# An antibody Fv against a DUF192 protein

The starting design is an antibody Fv modelled against strands and loops of a DUF192 domain-containing protein from Burkholderiaceae.

Target: MRFACLKVEGRDAGISVSITQTVRERMRGLLGRDSLPAGEALLLERCGSVHTFGMRFEIDVLFLDRRERVVAIHHDVRKHRVLFNLRAVHTLEMPAGAARARGLAVGDCLVFEAAS

Starting design: VH: QVQLQQSGPRLVRPSQTLSLTCAISGDSISRLGSIWSWIRQSPSRGLEWLGRTEYLNYWTNYYAVSVKSRITVNPDTSRNQFTLQLNSVTPEDTALYYCARADATNGKGPGFDYWGQGTLVTVSS VL: QSALTQPASVSGSPGQSITISCTGTSSDVGDLDDVSWYQQHPDKAPKVLLYDVSERASGVSSRFSGSKSGNTASLTISGLQAEDQADYHCSSWADDERFVFGGGTKLTVL

This is the structural model for those sequences.
Amino acid sequence: MRFACLKVEGRDAGISVSITQTVRERMRGLLGRDSLPAGEALLLERCGSVHTFGMRFEIDVLFLDRRERVVAIHHDVRKHRVLFNLRAVHTLEMPAGAARARGLAVGDCLVFEAAS
Amino acid sequence: QVQLQQSGPRLVRPSQTLSLTCAISGDSISRLGSIWSWIRQSPSRGLEWLGRTEYLNYWTNYYAVSVKSRITVNPDTSRNQFTLQLNSVTPEDTALYYCARADATNGKGPGFDYWGQGTLVTVSS
Amino acid sequence: QSALTQPASVSGSPGQSITISCTGTSSDVGDLDDVSWYQQHPDKAPKVLLYDVSERASGVSSRFSGSKSGNTASLTISGLQAEDQADYHCSSWADDERFVFGGGTKLTVL
Repeated sequence: MRFACLKVEGRDAGISVSITQTVRERMRGLLGRDSLPAGEALLLERCGSVHTFGMRFEIDVLFLDRRERVVAIHHDVRKHRVLFNLRAVHTLEMPAGAARARGLAVGDCLVFEAAS
Repeated sequence: QVQLQQSGPRLVRPSQTLSLTCAISGDSISRLGSIWSWIRQSPSRGLEWLGRTEYLNYWTNYYAVSVKSRITVNPDTSRNQFTLQLNSVTPEDTALYYCARADATNGKGPGFDYWGQGTLVTVSS
Repeated sequence: QSALTQPASVSGSPGQSITISCTGTSSDVGDLDDVSWYQQHPDKAPKVLLYDVSERASGVSSRFSGSKSGNTASLTISGLQAEDQADYHCSSWADDERFVFGGGTKLTVL
């Protein structure tokens, strides 16, 4: 796992992002967790699909293109779903409601700055 | 049009293995988010989900607690079908057996949207 | 001993509305946010009516609607017709990625 701070259109979103680095980390995702704390997110790099089988909570899912621009947002994704987007190169998972709370929109440019 | 066509024997002796096949047309068994289940029905127990195989870029199987020690559900991608094997059957396994599809990709919760025609299997000496 | 309980039978007259309940009887089925409903005529396979409590399947009449309150999901059939006479089943996801059906309800149209 790498760690970064999320910026949205140049603004600090106040979100700490864990970034997957291995195939195993991407396949595991948030499985086995009881929650994703407010102010945290998971970025699945080089991953254009996500499933919620085995999940214990709902999430927001954002699909990002190669330039880390938001191409789709799915709010409050329940268990037993598969989502994918043919334009997506990366997938960002957030606590349910976080995308709305932060005003994230399709077309927004995201930047993941390394945490010190 | 998605169709599920069942085949297999209708009479099985106690202690033997019940084997059924569900052939799929109009869909692919290895389509991302596809879910393939076996369900049986009897007057005393109603509808009873037995188990499934599902494809999420890899195959995963889940089985009902009541049969998990005796059941196997296998996909066969080359024939676009999936099978049920239920070992060590008893007369309590006499039922009408269905295969069914669910789809995790349509934005709704997966329910069983297509069913096979049903196969009445009798377990008797 | 299903984790979902349905009445064994309900009846109604043509043109009336009827409701069939599906109640979670154990923690295994959670909040019933993912209940599906199926119609089954004699000697036929079940046919899905609703997903996710209230989402109608393609081609299903708007006379069929669903709701939930607490640990009980409900299927409502308005404008009851003779062809609605059938068995009705609810289902839900359960613990450990398993799936369960209710016991079924026989609807008689008088």

Numbering is sequential along each chain, not by an antibody scheme. Heavy-chain Ile35, Glu54, Leu56 and Ala104 surround target Phe53, and Ala104 also forms a backbone-to-backbone hydrogen bond with target Val82. Light-chain Trp93 and Glu97 meet target His80, while light-chain Asp52 forms a salt bridge with target Arg81.

All structures and mutation effects here are inferred by computation, not measured.

## The contacts around target Phe53 and Val82

The binder bearing heavy-chain I35L, R52S and T105M is predicted to fall far below the running best, here the starting design. Ile35 originally touches target Phe53 and Thr105 touches target Val82, while Arg52 has no stable partner. The mutant cannot be placed reliably, so contacts do not reveal the cause.

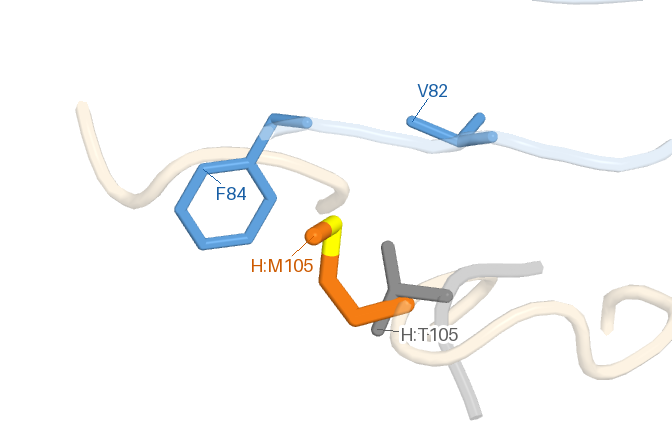
Heavy-chain T105M near target Val82 and Phe84, with the old side chain gray, the new one orange and the target blue. These views use one predicted model apiece and draw its polar contacts as dashes; the text follows the consensus of the predictions, so the two can differ.

Once heavy-chain L56I, A104L and G109Y are made, the modelled interaction is severely undermined, leaving no dependable pose. Leu56 normally lies against target His51 and Phe53. The small Ala104 and Gly109 both border target Arg81, where larger replacements may not fit.

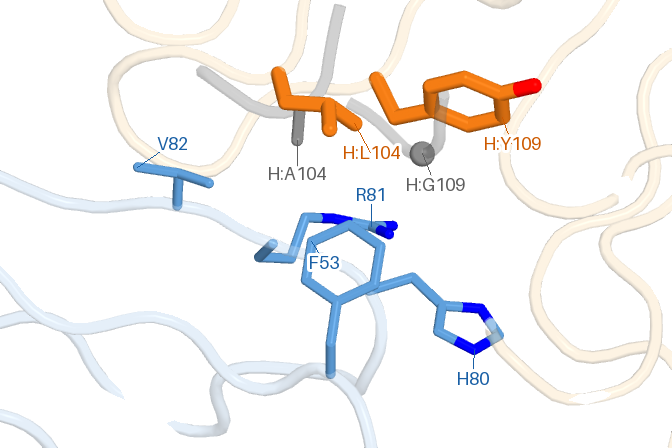
Heavy-chain A104L and G109Y with target Phe53, His80, Arg81 and Val82.

For heavy-chain A104P and T105V with light-chain E97D, the computed verdict is strongly unfavorable, and the pose is uncertain. Proline lacks an amide hydrogen and could disrupt the backbone pairing with target Val82. The shorter aspartate may also miss the hydrogen bonds Glu97 makes to target Gly54 and His80.

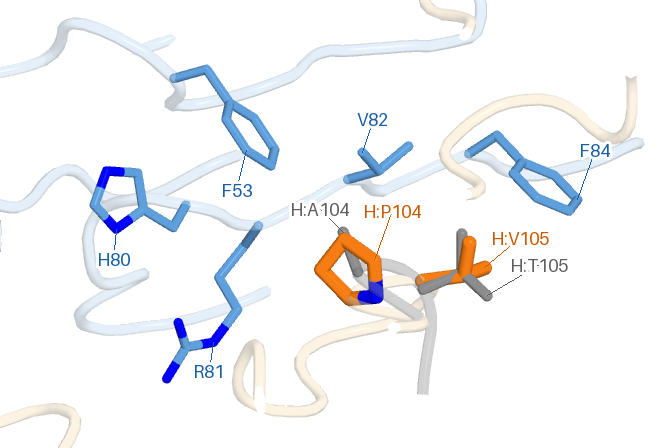
Heavy-chain A104P and T105V with target Phe53, Arg81, Val82 and Phe84.

Heavy-chain I35W alone greatly weakens predicted binding. No convincing complex emerges, but a plausible inference is that the space isoleucine fills beside target Phe53 cannot hold a bulky indole ring.

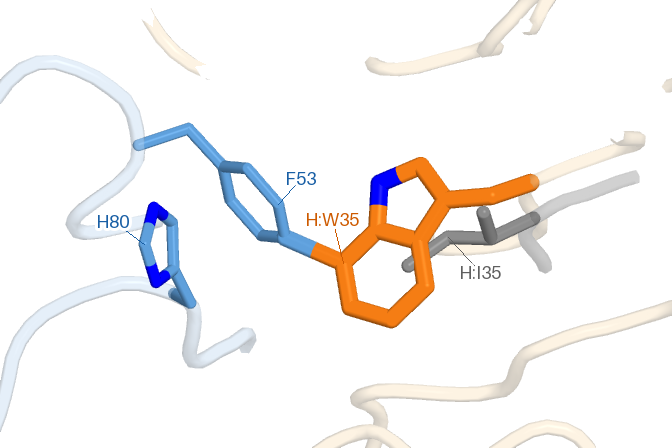
Heavy-chain I35W beside target Phe53 and His80.

## The polar contacts at target His80 and Arg81

The model suggests that heavy-chain G33Y and G107R with light-chain D52E leave affinity far lower than before, with no settled pose. The glycines originally graze target Val82 and Arg81, respectively. Tyrosine may crowd the interface, and glutamate, though still negative, may be too long for the Asp52 salt bridge.

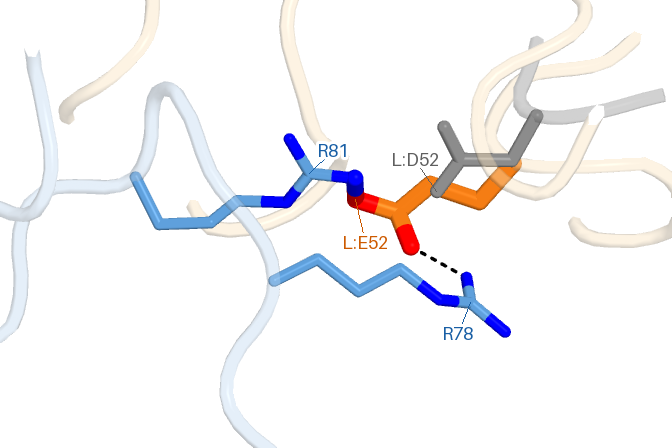
Light-chain D52E with target Arg78 and Arg81.

The design bearing heavy-chain T105V and K108A with light-chain E97N is expected to underperform the running best by a wide margin. Its contacts are unresolved. Valine removes a hydroxyl beside target Val82, alanine trims a peripheral lysine, and asparagine takes reach and charge from a partner of target His80.

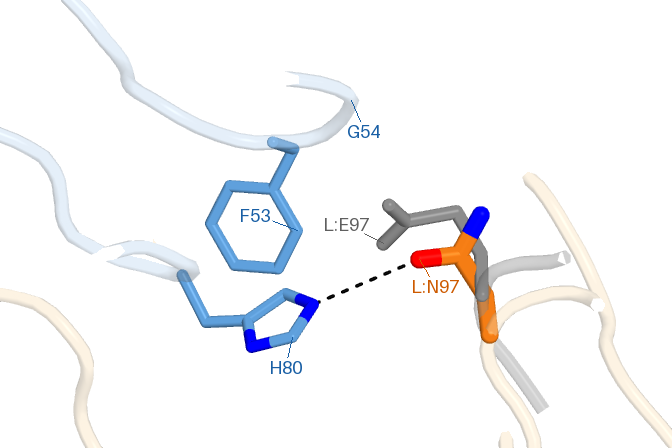
Light-chain E97N with target Phe53, Gly54 and His80.

## Heavy-chain position 54 and the surrounding loops

With heavy-chain L32I, E54R and G107S made, the predicted interaction is roughly preserved. Ile32 keeps target Val82 and adds Phe84, Arg54 still rests on target Phe53, and the Ser107 backbone bonds to target Arg81. Light-chain Trp93 replaces Glu97 in hydrogen bonding to target His80. Position 54 apparently need not be acidic, but these mutations are not kept.

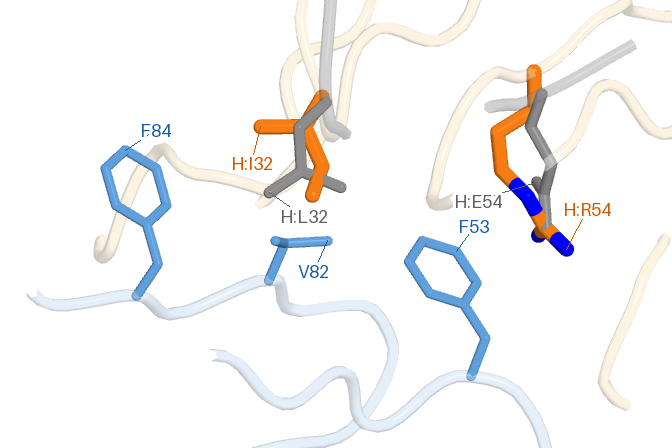
Heavy-chain L32I and E54R with target Phe53, Val82 and Phe84.

For heavy-chain E54D and A104I with light-chain W93S, the predicted verdict is very unfavorable, without a trustworthy pose. Aspartate shortens a side chain touching target Phe53, isoleucine adds bulk beside target Val82, and serine removes the ring covering target His80. Any of these could contribute.

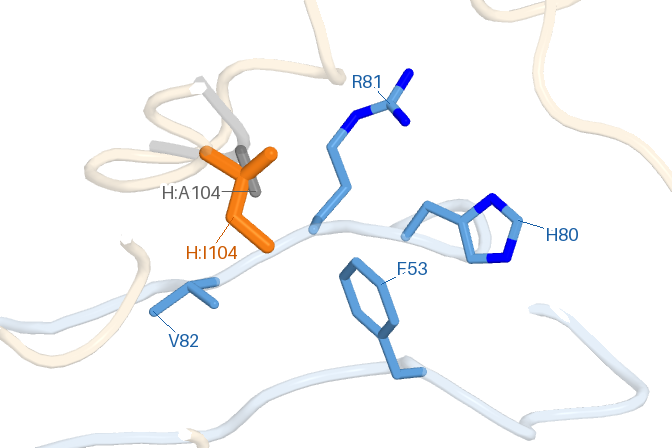
Heavy-chain A104I among target Phe53, His80, Arg81 and Val82.

Heavy-chain E54F, T105P and K108E weaken modelled binding. Phe54 reaches target His51 as well as Phe53, but Pro105 only skims target Val82, and position 108 stays peripheral. Heavy-chain Arg52 gains target Phe53, while Leu56 leaves it for target Ser49 and Val50. Heavy-chain Ala104 also loses Phe53, and Leu32 loses Val82, suggesting that new packing displaces more useful packing.

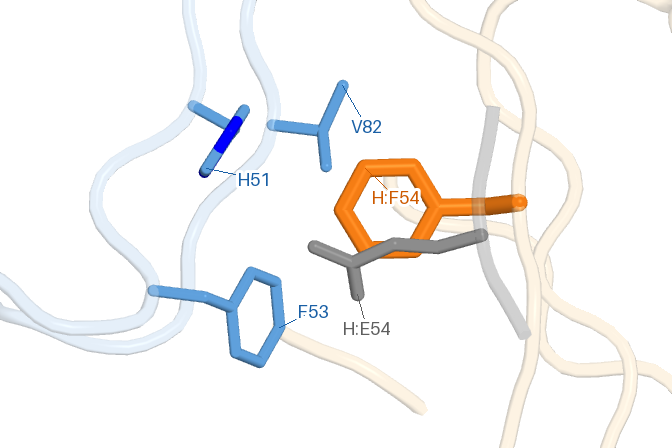
Heavy-chain E54F with target His51, Phe53 and Val82, the old binder laid onto the new pose.

The model suggests that heavy-chain G33A, E54F and A104V lower affinity, and it finds no firm placement. All three enlarge residues near target Phe53 or Val82. Every replacement of Ala104 so far accompanies a loss, consistent with a tight site, although none is tested alone.

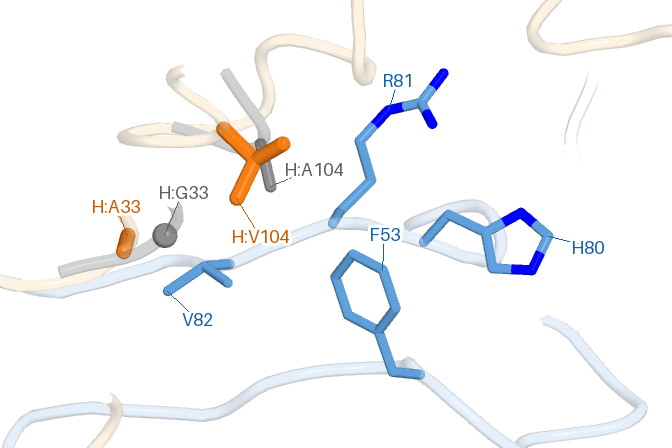
Heavy-chain A104V and G33A with target Phe53, His80, Arg81 and Val82.

## CDR-H3 and CDR-H2

The binder bearing only heavy-chain G107R is predicted to outperform the running best, and takes its place. Where glycine merely brushes target Arg81, Arg107 bonds to it through the backbone and also hydrogen bonds to target His74 and the His75 backbone. These gains seem to outweigh the nearness of two positive charges. The earlier loss involving G107R therefore probably arises from its companion mutations or their combination with it.

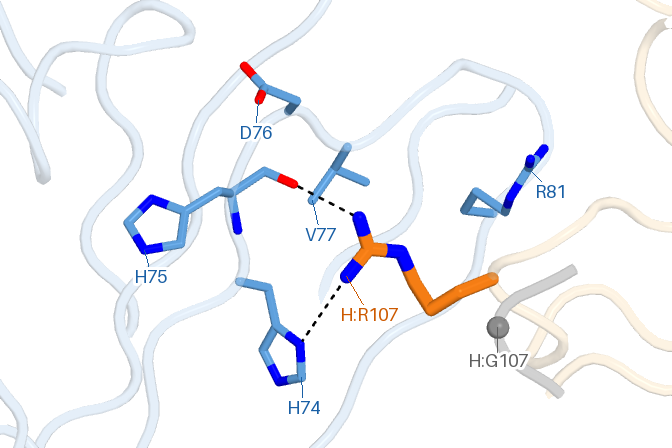
Heavy-chain G107R with target His74, His75 and Arg81.

Once heavy-chain E54Q, L56F and N106L are added, the computed interaction is strengthened, and all three carry forward. Gln54 firms up a now marginal contact with target Phe53. Phe56 spans target His51, Phe53 and Val82, where leucine in the preceding design reaches only Phe53. Heavy-chain Asn57 gains a hydrogen bond to target Ser49, and light-chain Glu97 settles against target Phe53 and Gly54.

In exchange, Leu106 lacks asparagine's backbone bond to target Arg81, and Arg107 releases target His74. Broader packing plausibly repays these losses, though no single mutation can take the credit.

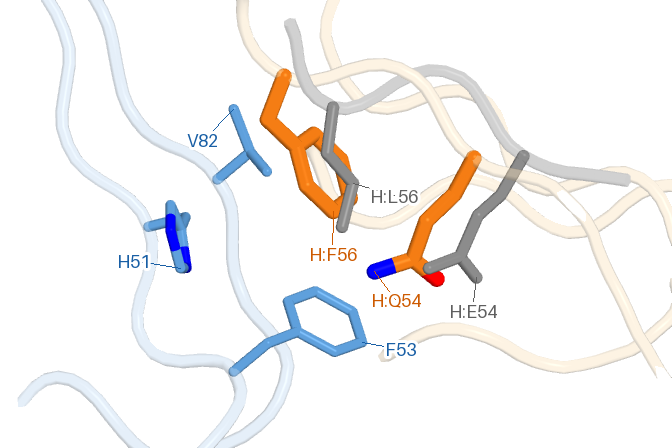
Heavy-chain L56F and E54Q with target His51, Phe53 and Val82.

## CDR-H3 and its neighbors in both chains

For heavy-chain T105S and K108R with light-chain G30E, the modelled verdict is unfavorable. Serine lacks threonine's methyl group and only grazes target Val82 and Phe84, which may explain part of the decline. Arg108 stays marginal, Glu30 finds no steady partner, and light-chain Glu97 loses its packing against target Phe53 and Gly54.

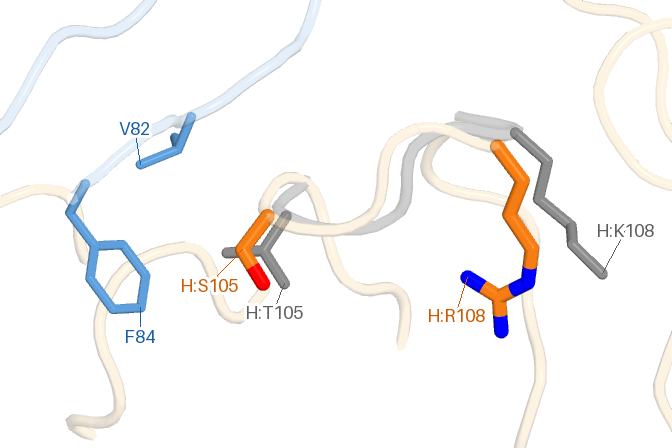
Heavy-chain T105S and K108R with target Val82 and Phe84.

Heavy-chain I35E, N57I and R107Y sharply weaken predicted binding and leave the pose undetermined. Glutamate puts charge at a hydrophobic contact with target Phe53, and isoleucine lacks the polar side chain that Asn57 offers target Ser49. Both are plausible costs, while tyrosine's effect on the backbone bond to target Arg81 is unknown.

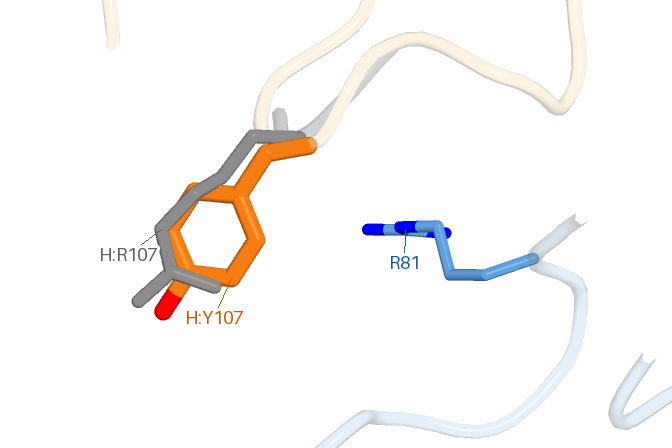
Heavy-chain R107Y beside target Arg81.

The model suggests that heavy-chain G109L with light-chain D34T and W93Y leaves affinity much lower, with no credible arrangement. In the running best, Trp93 covers target Phe53 and His80, which a smaller ring may not manage. Gly109 and Asp34 lightly touch target Arg81 and His80, respectively, so crowding there is also possible.

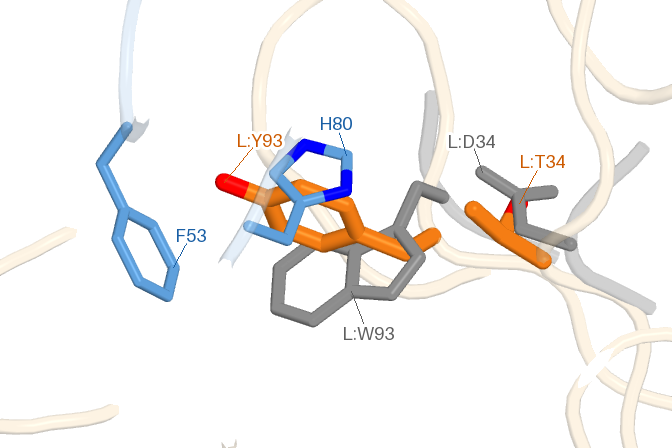
Light-chain W93Y and D34T with target Phe53 and His80, the variant laid onto the earlier design's pose.

The binder bearing heavy-chain R107G and K108R with light-chain F99W is predicted to surpass the running best, and is kept. Gly107 retains the backbone bond to target Arg81, so that bond needs no arginine here. Arg108 stays peripheral, and position 99 still makes no lasting target contact. Elsewhere, heavy-chain Thr105 gains target Phe84, while light-chain Asp52 loses a salt bridge to target Arg78. These contacts do not clearly explain the improvement.

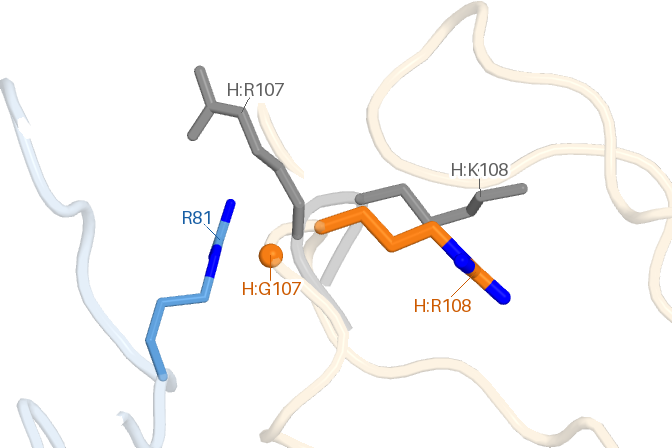
Heavy-chain R107G and K108R beside target Arg81.

## The whole interface

The best design carries heavy-chain E54Q, L56F, N106L and K108R with light-chain F99W. Its interface is confidently modelled, and its predicted binding is far better than the start's.

Best design: VH: QVQLQQSGPRLVRPSQTLSLTCAISGDSISRLGSIWSWIRQSPSRGLEWLGRTQYFNYWTNYYAVSVKSRITVNPDTSRNQFTLQLNSVTPEDTALYYCARADATLGRGPGFDYWGQGTLVTVSS VL: QSALTQPASVSGSPGQSITISCTGTSSDVGDLDDVSWYQQHPDKAPKVLLYDVSERASGVSSRFSGSKSGNTASLTISGLQAEDQADYHCSSWADDERWVFGGGTKLTVL

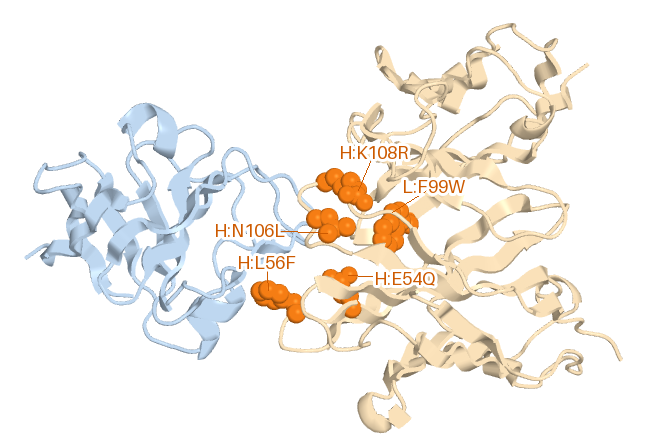
The whole final complex, target pale blue and binder pale orange, with side chains that differ from the start as orange spheres.

The predictions favor close, largely hydrophobic packing around target Phe53 and Val82. On the heavy chain, this means aliphatic residues at 32 and 35, Phe56 in company with Gln54, a small Ala104 pairing with the target backbone, and Thr105 against target Val82 and Phe84.

Around this core, they favor the large ring of light-chain Trp93 and the long acid Glu97 at target His80, light-chain Asp52 and the heavy-chain 107 backbone at target Arg81, and polar heavy-chain Asn57 at target Ser49.

The clearest thing to avoid is a bulky ring at heavy-chain 35. Less certainly, because the mutations come in groups, the predictions disfavor charge there, enlarging heavy-chain Gly33, Ala104 or Gly109, replacing heavy-chain Thr105, and shrinking light-chain Trp93 or Glu97.